# Nanobody design review: holo-[acyl-carrier-protein] synthase

The target is holo-[acyl-carrier-protein] synthase from Actinomycetota.

Target sequence: MSVGIDVVDVGRLKEALSRTPELEERLFTPAERDYCETKVDPSVHLAGTLAAKEAVMKALHLVPLIVWASRIEVLRDPSGAPHARVSGSSANIELSISHDGPVAAAIAIAGHTRAPDRATELGPWLDKIGEAI

Starting nanobody, numbered sequentially rather than by an antibody scheme: EVQLVESGGGLVQPGGSLRLSCAASGFTFSEWGMSWVRQAPGKGLEWIGRILYTGSTDYNPSLESLVTISRDNSKNTLYLQMNSLRAEDTATYYCARGPLGPGSRLDAARYWGQGTTVTVSS

Computed backbone of the complex, before any changes:
């Protein structure tokens, strides 16, 4: 079981997105953008989504962000609860996202399950004493 | 660079119809939700409606019977069809990138067009 945590400054993300026009497309999927942009303060939810992606990356030992940002999709069910989908992986990932004031934070807990594809040798490492990422 | 250019505005008589266009460039149009917003002379911004990247739409309830938002992803163009126009619909009409909603802070949208002016007068 692996754990990742990340914190994102909402204001700094908002400033970065304004300064770099293409960044939002590189960091967020269309579904994530539509979800966040319908909210009262989209920047808070974009920051939470980014924190979740980075928490998942830390839990799975994935780098760099520019490669994995679009391959880790943070979805919300009808209740608003977040969950992650990682391209090429069936890892069970538990997510929690919170925001307060100027920051958003996320924690990701990855269970060791059957991973069907590899980007970093995640799936079989327990079975074969394989080192993942 | 992101560009949004509205067109199709002009003078129209009460009861008339008008179709506005928003030509988009500099981003992957088909992967973005889009919005229409208007500003009457001397007034604040008023949200008209939005279209999600999936094509699903939502409208300001006070305008819902009068407007239709559509998109043509092959032409990178957003449309606003307005019918049964009234003098109170006189405004500058803007498109914005992102599916802004009634709960969104409209002044926080990062990319807007220059606007096209619609005047409804007999």
């Amino acid at each position: 079981m692996s754990v990742g945590i990340d914190v994102v400054d909402v204001g700094r993300l908002k400033e970065a997105l304004s300064r770099t026009p293409e960044l939002e497309e590189r960091l967020f999927t269309p579904a994530e953008r539509d979800y966040c942009e319908t909210k009262v303060d989209p920047s808070v939810h974009l920051a939470g989504t980014l924190a979740a992606k980075e928490a998942v990356m830390k839990a799975l030992h994935l780098v760099p962000l520019i490669v994995w940002a679009s391959r880790i999709e943070v979805l919300r069910d009808p209740s608003g609860a977040p969950h992650a989908r990682v391209s090429g992986s069936s890892a069970n990932i538990e997510l929690s996202i919170s925001h307060d004031g100027p920051v958003a934070a996320a924690i990701a807990i990855a269970g060791h399950t059957r991973a069907p594809d590899r980007a970093t040798e995640l799936g079989p490492w327990l079975d074969k004493i394989g080192e993942a990422i | 660079e992101v560009q949004l250019v509205e067109s199709g505005g002009g003078l129209v008589q009460p009861g008339g119809s008008l179709r506005l266009s928003c030509a988009a460039s500099g981003f992957t149009f088909s992967e973005w939700g889009m919005s229409w917003v208007r500003q009457a002379p001397g007034k604040g911004l008023e949200w008209i409606g939005r279209i999600l990247y999936t094509g699903s739409t939502d409208y300001n309830p006070s305008l819902e019977s009068l407007v239709t938002i559509s998109r043509d992803n092959s032409k990178n163009t957003l449309y606003l069809q307005m019918n049964s126009l009234r003098a109170e619909d006189t405004a500058t009409y803007y498109c914005a990138r992102g599916p802004l909603g009634p709960g969104s802070r409209l002044d926080a949208a990062r990319y807007w067009g220059q606007g096209t002016t619609v005047t409804v007068s007999s």

All structures here are predicted, and every reported effect comes from a computed assessment of the interface rather than a measurement.

## 1. p.Glu31Leu

With p.Glu31Leu in CDR1, the nanobody is predicted to bind more weakly than the starting design. Its Glu31 rests against target Pro30 and hydrogen-bonds through its backbone to target Arg33. The leucine variant cannot be placed reliably, so a preference for a polar side chain here is only an inference.

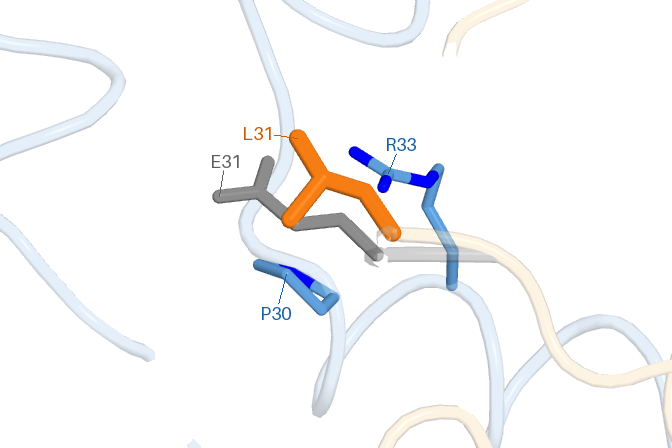
Close-up of p.Glu31Leu, with the old side chain in gray, the new one in orange, and target Pro30 and Arg33 in blue. In every panel, a dashed line is a polar contact in that particular model; a bond that most other predictions lack is treated as absent in the text.

## 2. p.Pro99Ala

The CDR3 mutation p.Pro99Ala is predicted to boost binding and gives the best design so far. Proline lies against target Asp34, Glu37 and Thr38. Alanine still touches Asp34, while its backbone hydrogen-bonds to Glu37 and to the backbone of Thr38. Removing the proline ring frees an amide NH and relaxes the loop, which probably allows this polar pairing.

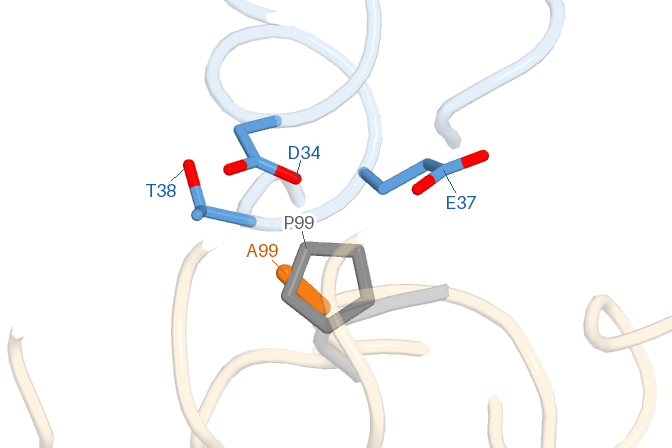
The p.Pro99Ala site with target Asp34, Glu37 and Thr38.

## 3. p.Glu31Ser

With p.Glu31Ser, the modelled interaction stays about the same, and the mutation is not adopted at this step. Serine preserves glutamate's contacts with target Pro30 and Arg33 and adds a side-chain hydrogen bond to Arg33. Elsewhere, binder Thr28 gains a hydrogen bond to target Glu25, and binder Arg105 meets target Val40. Extra contacts do not necessarily improve the prediction.

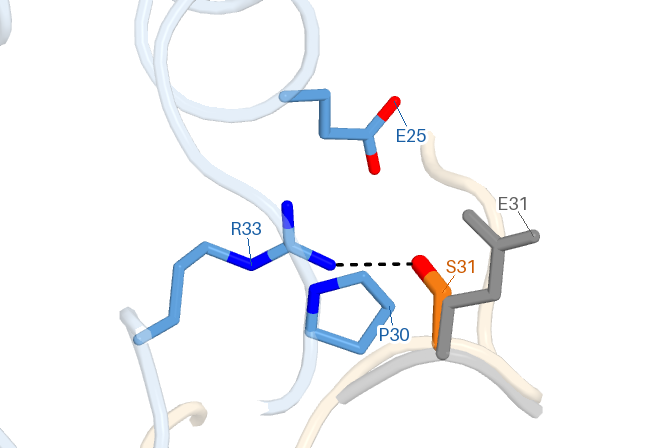
The p.Glu31Ser site with target Glu25, Pro30 and Arg33.

## 4. p.Ser104Thr

The modelled interaction gets stronger with p.Ser104Thr in CDR3, which is carried forward. Serine hydrogen-bonds to the backbone of target Glu37 and Lys39, where a helix gives way to a loop. Threonine extends this bonding to the backbone of target Thr38 and nestles against Lys39 and Pro42, while binder Arg105 gains contact with target Val40. The added methyl group plausibly supplies packing and helps orient the hydroxyl.

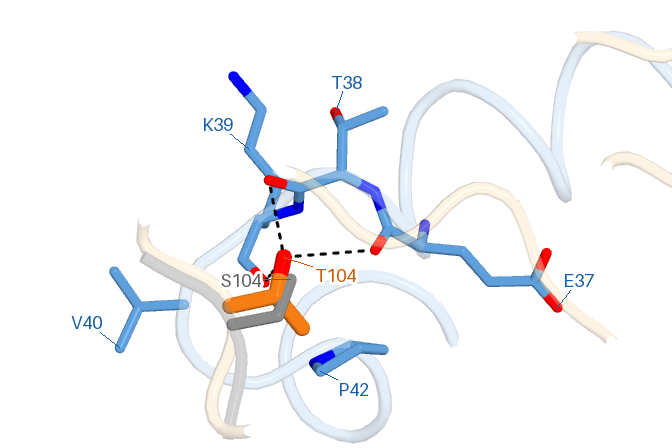
The p.Ser104Thr site with the target stretch from Glu37 to Val40, and Pro42.

## 5. p.Phe27Asp + p.Gly33Ile + p.Gly101Gln

Together, p.Phe27Asp + p.Gly33Ile + p.Gly101Gln are predicted to diminish binding greatly. Beforehand, binder Phe27 grazes target Glu25, the backbone of binder Gly33 hydrogen-bonds to target Asp34, and binder Gly101 skims target Glu37 and Thr38. The variant yields no dependable complex. Crowding at the glycines or loss of aromatic support for CDR1 could be responsible, but the effects cannot be separated.

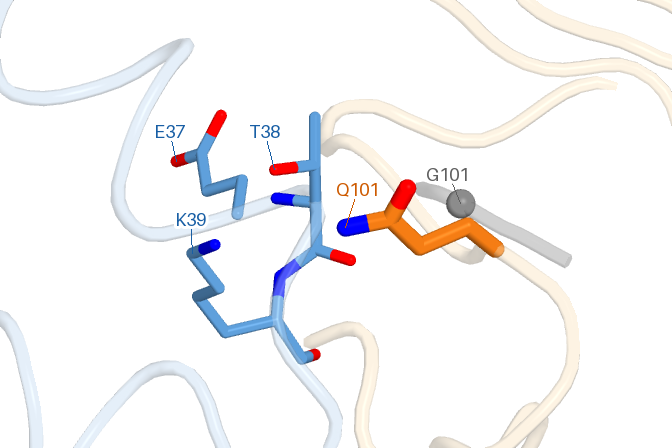
The p.Gly101Gln site with target Glu37, Thr38 and Lys39, with the variant laid onto the earlier design's pose.

## 6. p.Glu31Ser + p.Leu52His + p.Gly103Arg

The design carrying p.Glu31Ser + p.Leu52His + p.Gly103Arg is predicted to bind more tightly and becomes the best design so far. In CDR2, His52 keeps leucine's contact with target Asp34 and adds a hydrogen bond to it. Binder Ser31 and Thr28 again gain hydrogen bonds to target Arg33 and Glu25, respectively. Binder Arg103, like the glycine it replaces, only brushes target Val40.

Meanwhile, target Asp34 loses its hydrogen bonds to the backbone of binder Gly33 and Tyr53, and its packing with binder Ala99. Histidine is a plausible source of the gain, since it suits a carboxylate better than leucine does and Ser31 alone is neutral in design 3. No design isolates it, however.

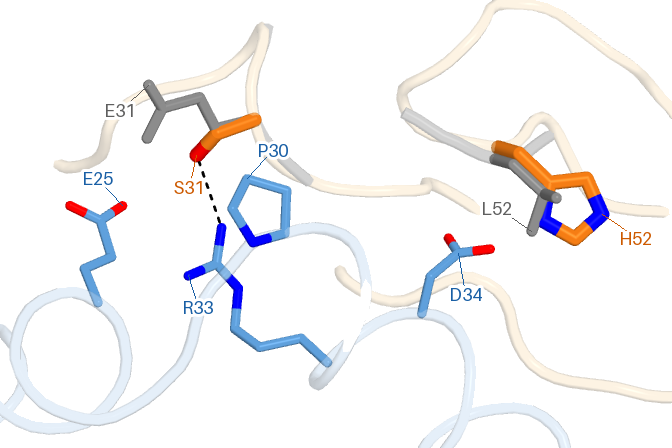
The p.Glu31Ser + p.Leu52His sites with target Glu25, Pro30, Arg33 and Asp34.

## 7. p.Gly98His

The modelled interaction gets much weaker with p.Gly98His. This CDR3 glycine makes only glancing contact with target Glu37, and the variant's placement is uncertain. The loop may need glycine's small size or its backbone freedom.

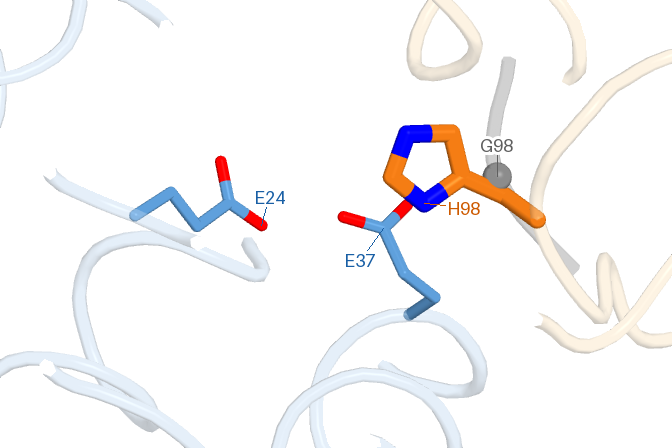
The p.Gly98His site with target Glu24 and Glu37.

## 8. p.Thr104Asn

The mutation p.Thr104Asn is predicted to diminish binding. Asparagine retains hydrogen bonds to the backbone of target Glu37 and Lys39 but gives up threonine's bond to Thr38 and its contact with Pro42. Binder Arg105 and Ala108 also lose their packing against target Val40 and Pro42, respectively. Polarity alone seems insufficient, and threonine's compact, branched shape may seat this whole stretch of CDR3.

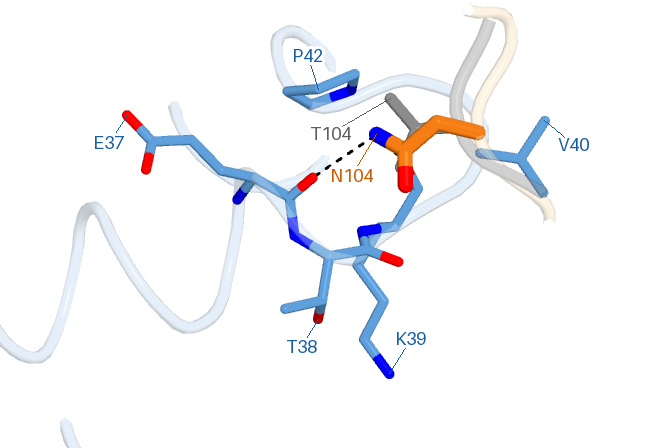
The p.Thr104Asn site with target Glu37 through Val40, and Pro42.

## 9. p.Trp32Asp + p.Thr104Gln + p.Tyr111Trp

With p.Trp32Asp + p.Thr104Gln + p.Tyr111Trp, the nanobody is predicted to bind far more weakly. Its Trp32 lies across target Glu24, Glu25, Arg33 and Glu37 and hydrogen-bonds to Glu25, so aspartate would swap a broad ring for a negative charge amid acids. Glutamine may also disturb the bonds that binder Thr104 makes to the target backbone, whereas binder Tyr111 only skirts target Ser18 and Pro21. No reliable complex emerges, and no single mutation can be blamed.

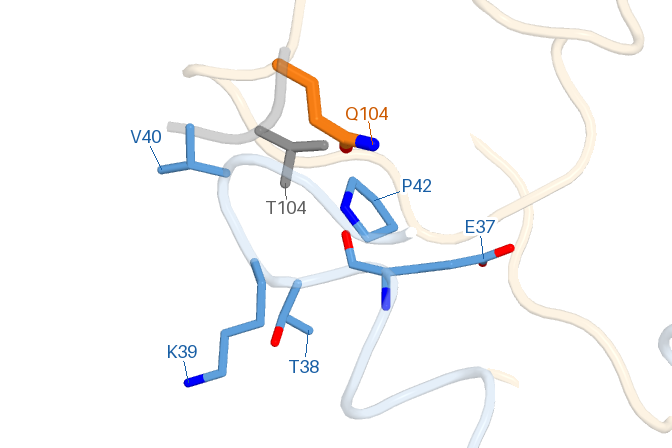
The p.Thr104Gln site with target Glu37 through Val40, and Pro42.

## 10. p.Ala99Thr + p.Leu100Phe + p.Thr104Ser

Combining p.Ala99Thr + p.Leu100Phe + p.Thr104Ser makes the modelled interaction weaker. Binder Thr99 keeps the backbone bond to target Glu37 and adds hydrogen bonding and packing with Asp34, while binder Phe100 remains as peripheral as leucine. Binder Ser104 loses threonine's hydrogen bonds, and neither it nor Ala108 rests on target Pro42 any longer. These losses may outweigh the gains, consistent with designs 4 and 8.

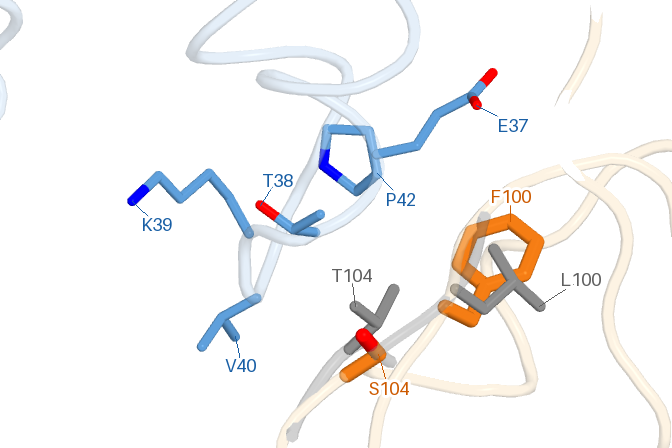
The p.Leu100Phe + p.Thr104Ser sites with target Glu37 through Val40, and Pro42.

## 11. p.Arg50Trp

In CDR2, p.Arg50Trp is predicted to diminish binding sharply. Arginine only grazes target Thr38, and tryptophan only grazes target Asp34, so the contacts do not explain a loss this large.

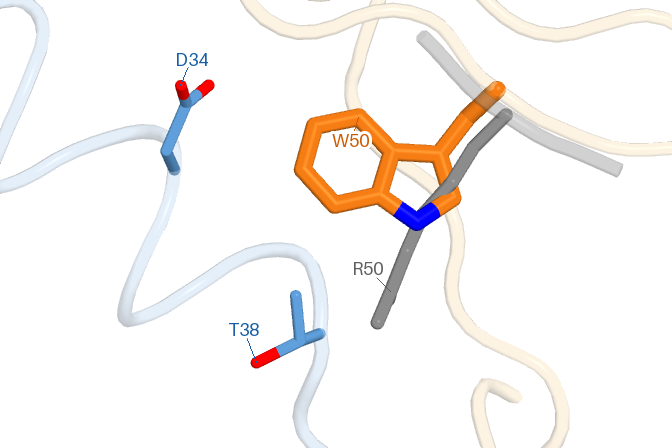
The p.Arg50Trp site with target Asp34 and Thr38.

## 12. p.Arg97Ala

The p.Arg97Ala design is predicted to bind much more weakly. In the best design so far, Arg97 at the base of CDR3 forms a salt bridge with target Glu24. The alanine variant has no convincing docked position, perhaps because it lacks both that charge pairing and the bulk that supports the loop.

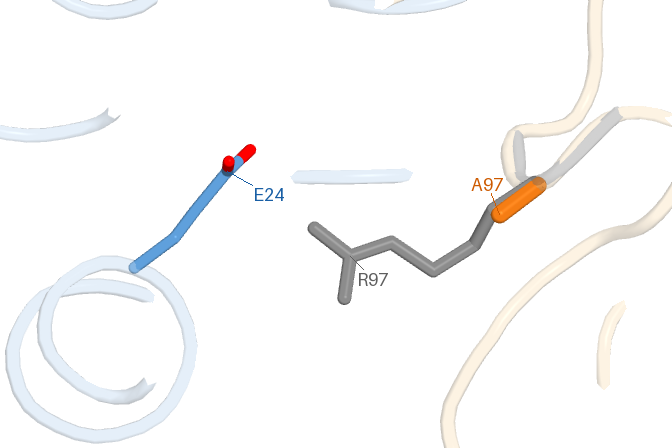
The p.Arg97Ala site with target Glu24, with the variant superimposed on the earlier design's pose.

## 13. p.Gly101Lys

With p.Gly101Lys in CDR3, the modelled interaction becomes far weaker. Lysine, like glycine, scarcely meets target Glu37 and Thr38. However, binder Trp32 loses contact with target Glu37, and binder Thr104 loses its bond to the backbone of target Thr38. The long side chain may therefore act indirectly, by shifting the loop.

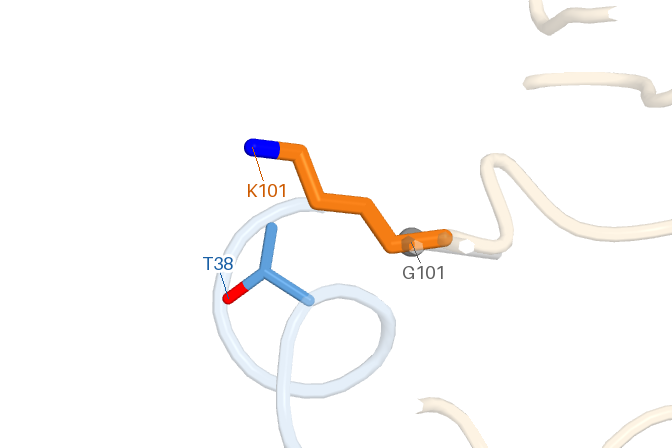
The p.Gly101Lys site with target Thr38.

## 14. p.Gly98Lys

Introducing p.Gly98Lys is predicted to diminish binding severely. Glycine lightly touches target Glu37, which might seem to invite a positive charge, yet the lysine variant cannot be placed with confidence. Together with the histidine result, this suggests that space or backbone shape matters more than charge here.

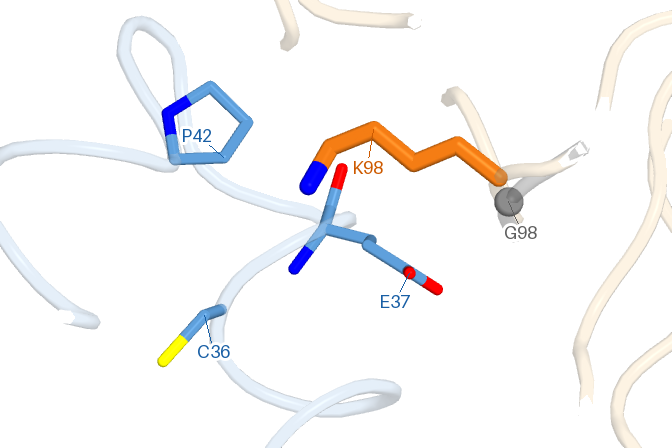
The p.Gly98Lys site with target Cys36, Glu37 and Pro42, with the variant overlaid on the earlier design's pose.

## 15. p.Arg97His

The nanobody is predicted to bind more weakly with p.Arg97His. The salt bridge to target Glu24 disappears, histidine finds no consistent partner, and binder Arg110 loses contact with target Ser18. The drop is milder than with alanine, possibly because histidine retains some bulk while lacking arginine's reach and dependable charge.

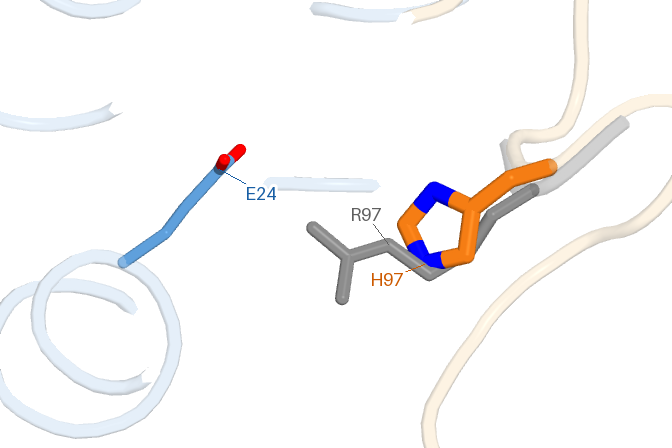
The p.Arg97His site with target Glu24.

## 16. p.Arg105Trp

The CDR3 mutation p.Arg105Trp leaves the modelled interaction much weaker. Arginine lies against target Val40, and their backbones hydrogen-bond, whereas tryptophan holds no lasting contact. Neighbouring binder Thr104 gains packing against target Lys39 and Val40, but loses its contact with Pro42 and its bonds to the backbone of Glu37 and Lys39. The bulky ring appears to pull this segment out of alignment.

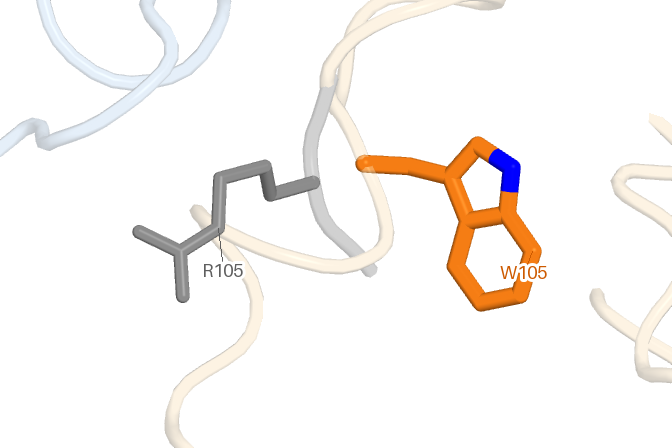
The p.Arg105Trp site, with the old binder laid onto the new pose and no target residue near enough to draw.

## 17. p.Phe27Tyr + p.Arg50Ser + p.Arg110Thr

The design with p.Phe27Tyr + p.Arg50Ser + p.Arg110Thr is predicted to bind far more weakly. Binder Phe27 and Arg50 have only marginal target contacts, while binder Arg110 lies along target Leu17 and Ser18 and forms a salt bridge with Glu24. The variant gives no trustworthy arrangement. Losing that bridge may contribute, but design 11 shows that position 50 is also sensitive.

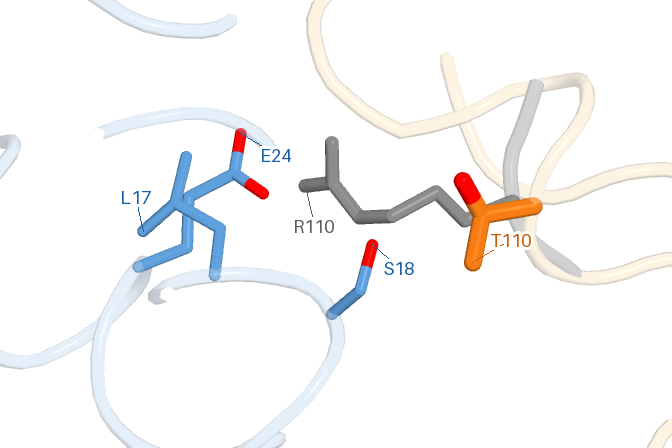
The p.Arg110Thr site with target Leu17, Ser18 and Glu24, with the variant placed on the earlier design's pose.

## 18. p.Arg110Trp

On its own, p.Arg110Trp in CDR3 is predicted to diminish binding. Tryptophan trades arginine's contacts with target Leu17, Ser18 and Glu24 for packing against target Lys14, and binder Arg105 now sits near that like-charged lysine. The aromatic contact apparently cannot make up for the lost salt bridge and possible repulsion.

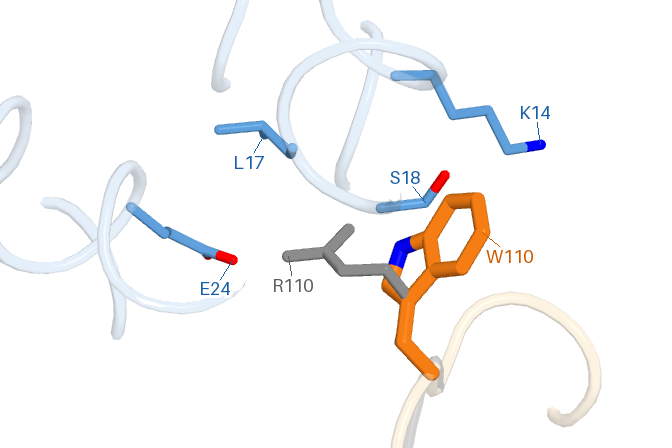
The p.Arg110Trp site with target Lys14, Leu17, Ser18 and Glu24.

## What this target wants from a binder

Design 6 is the best overall. It carries p.Glu31Ser + p.Leu52His + p.Pro99Ala + p.Gly103Arg + p.Ser104Thr, has a confidently modelled interface, and is predicted to bind far more tightly than the starting nanobody.

Final sequence: EVQLVESGGGLVQPGGSLRLSCAASGFTFSSWGMSWVRQAPGKGLEWIGRIHYTGSTDYNPSLESLVTISRDNSKNTLYLQMNSLRAEDTATYYCARGALGPRTRLDAARYWGQGTTVTVSS

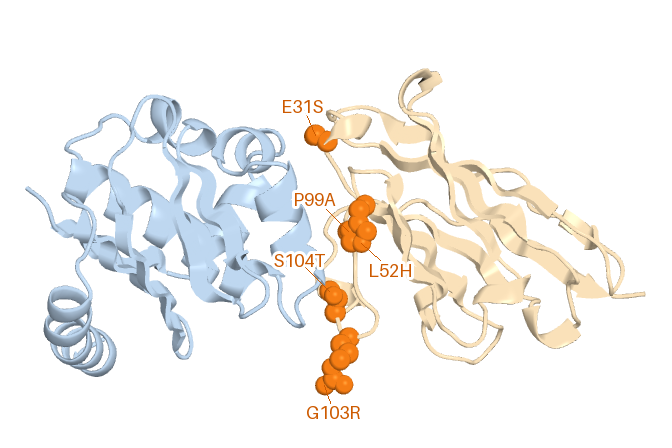
The whole final complex, with the target in pale blue, the binder in pale orange, and side chains that differ from the start as orange spheres.

The predictions favor a binder that meets the target's acidic helices with positive charge and hydrogen-bond donors. Binder Arg97 and Arg110 pair with target Glu24, and binder Thr28 and Trp32 bond to target Glu25, with the tryptophan ring covering the surrounding surface. Binder Ser31, His52 and Tyr53 engage the target patch from Pro30 to Asp34, although the benefit of Ser31 and His52 is seen only in combination with Arg103.

Where the target helix runs into the loop from Lys39 to Pro42, the predictions favor backbone hydrogen bonding and a close fit. On the binder, that means alanine over proline at 99, threonine over serine or asparagine at 104, and arginine over tryptophan at 105, with Ala108 resting on target Pro42.

They disfavor large side chains at binder Gly98 and Gly101, leucine at 31, tryptophan at 50, and loss of the arginine at 97 or 110. Positions 50, 98 and 101 hardly touch the target yet show large predicted losses when mutated, so sparse contact does not mean a position is free to change.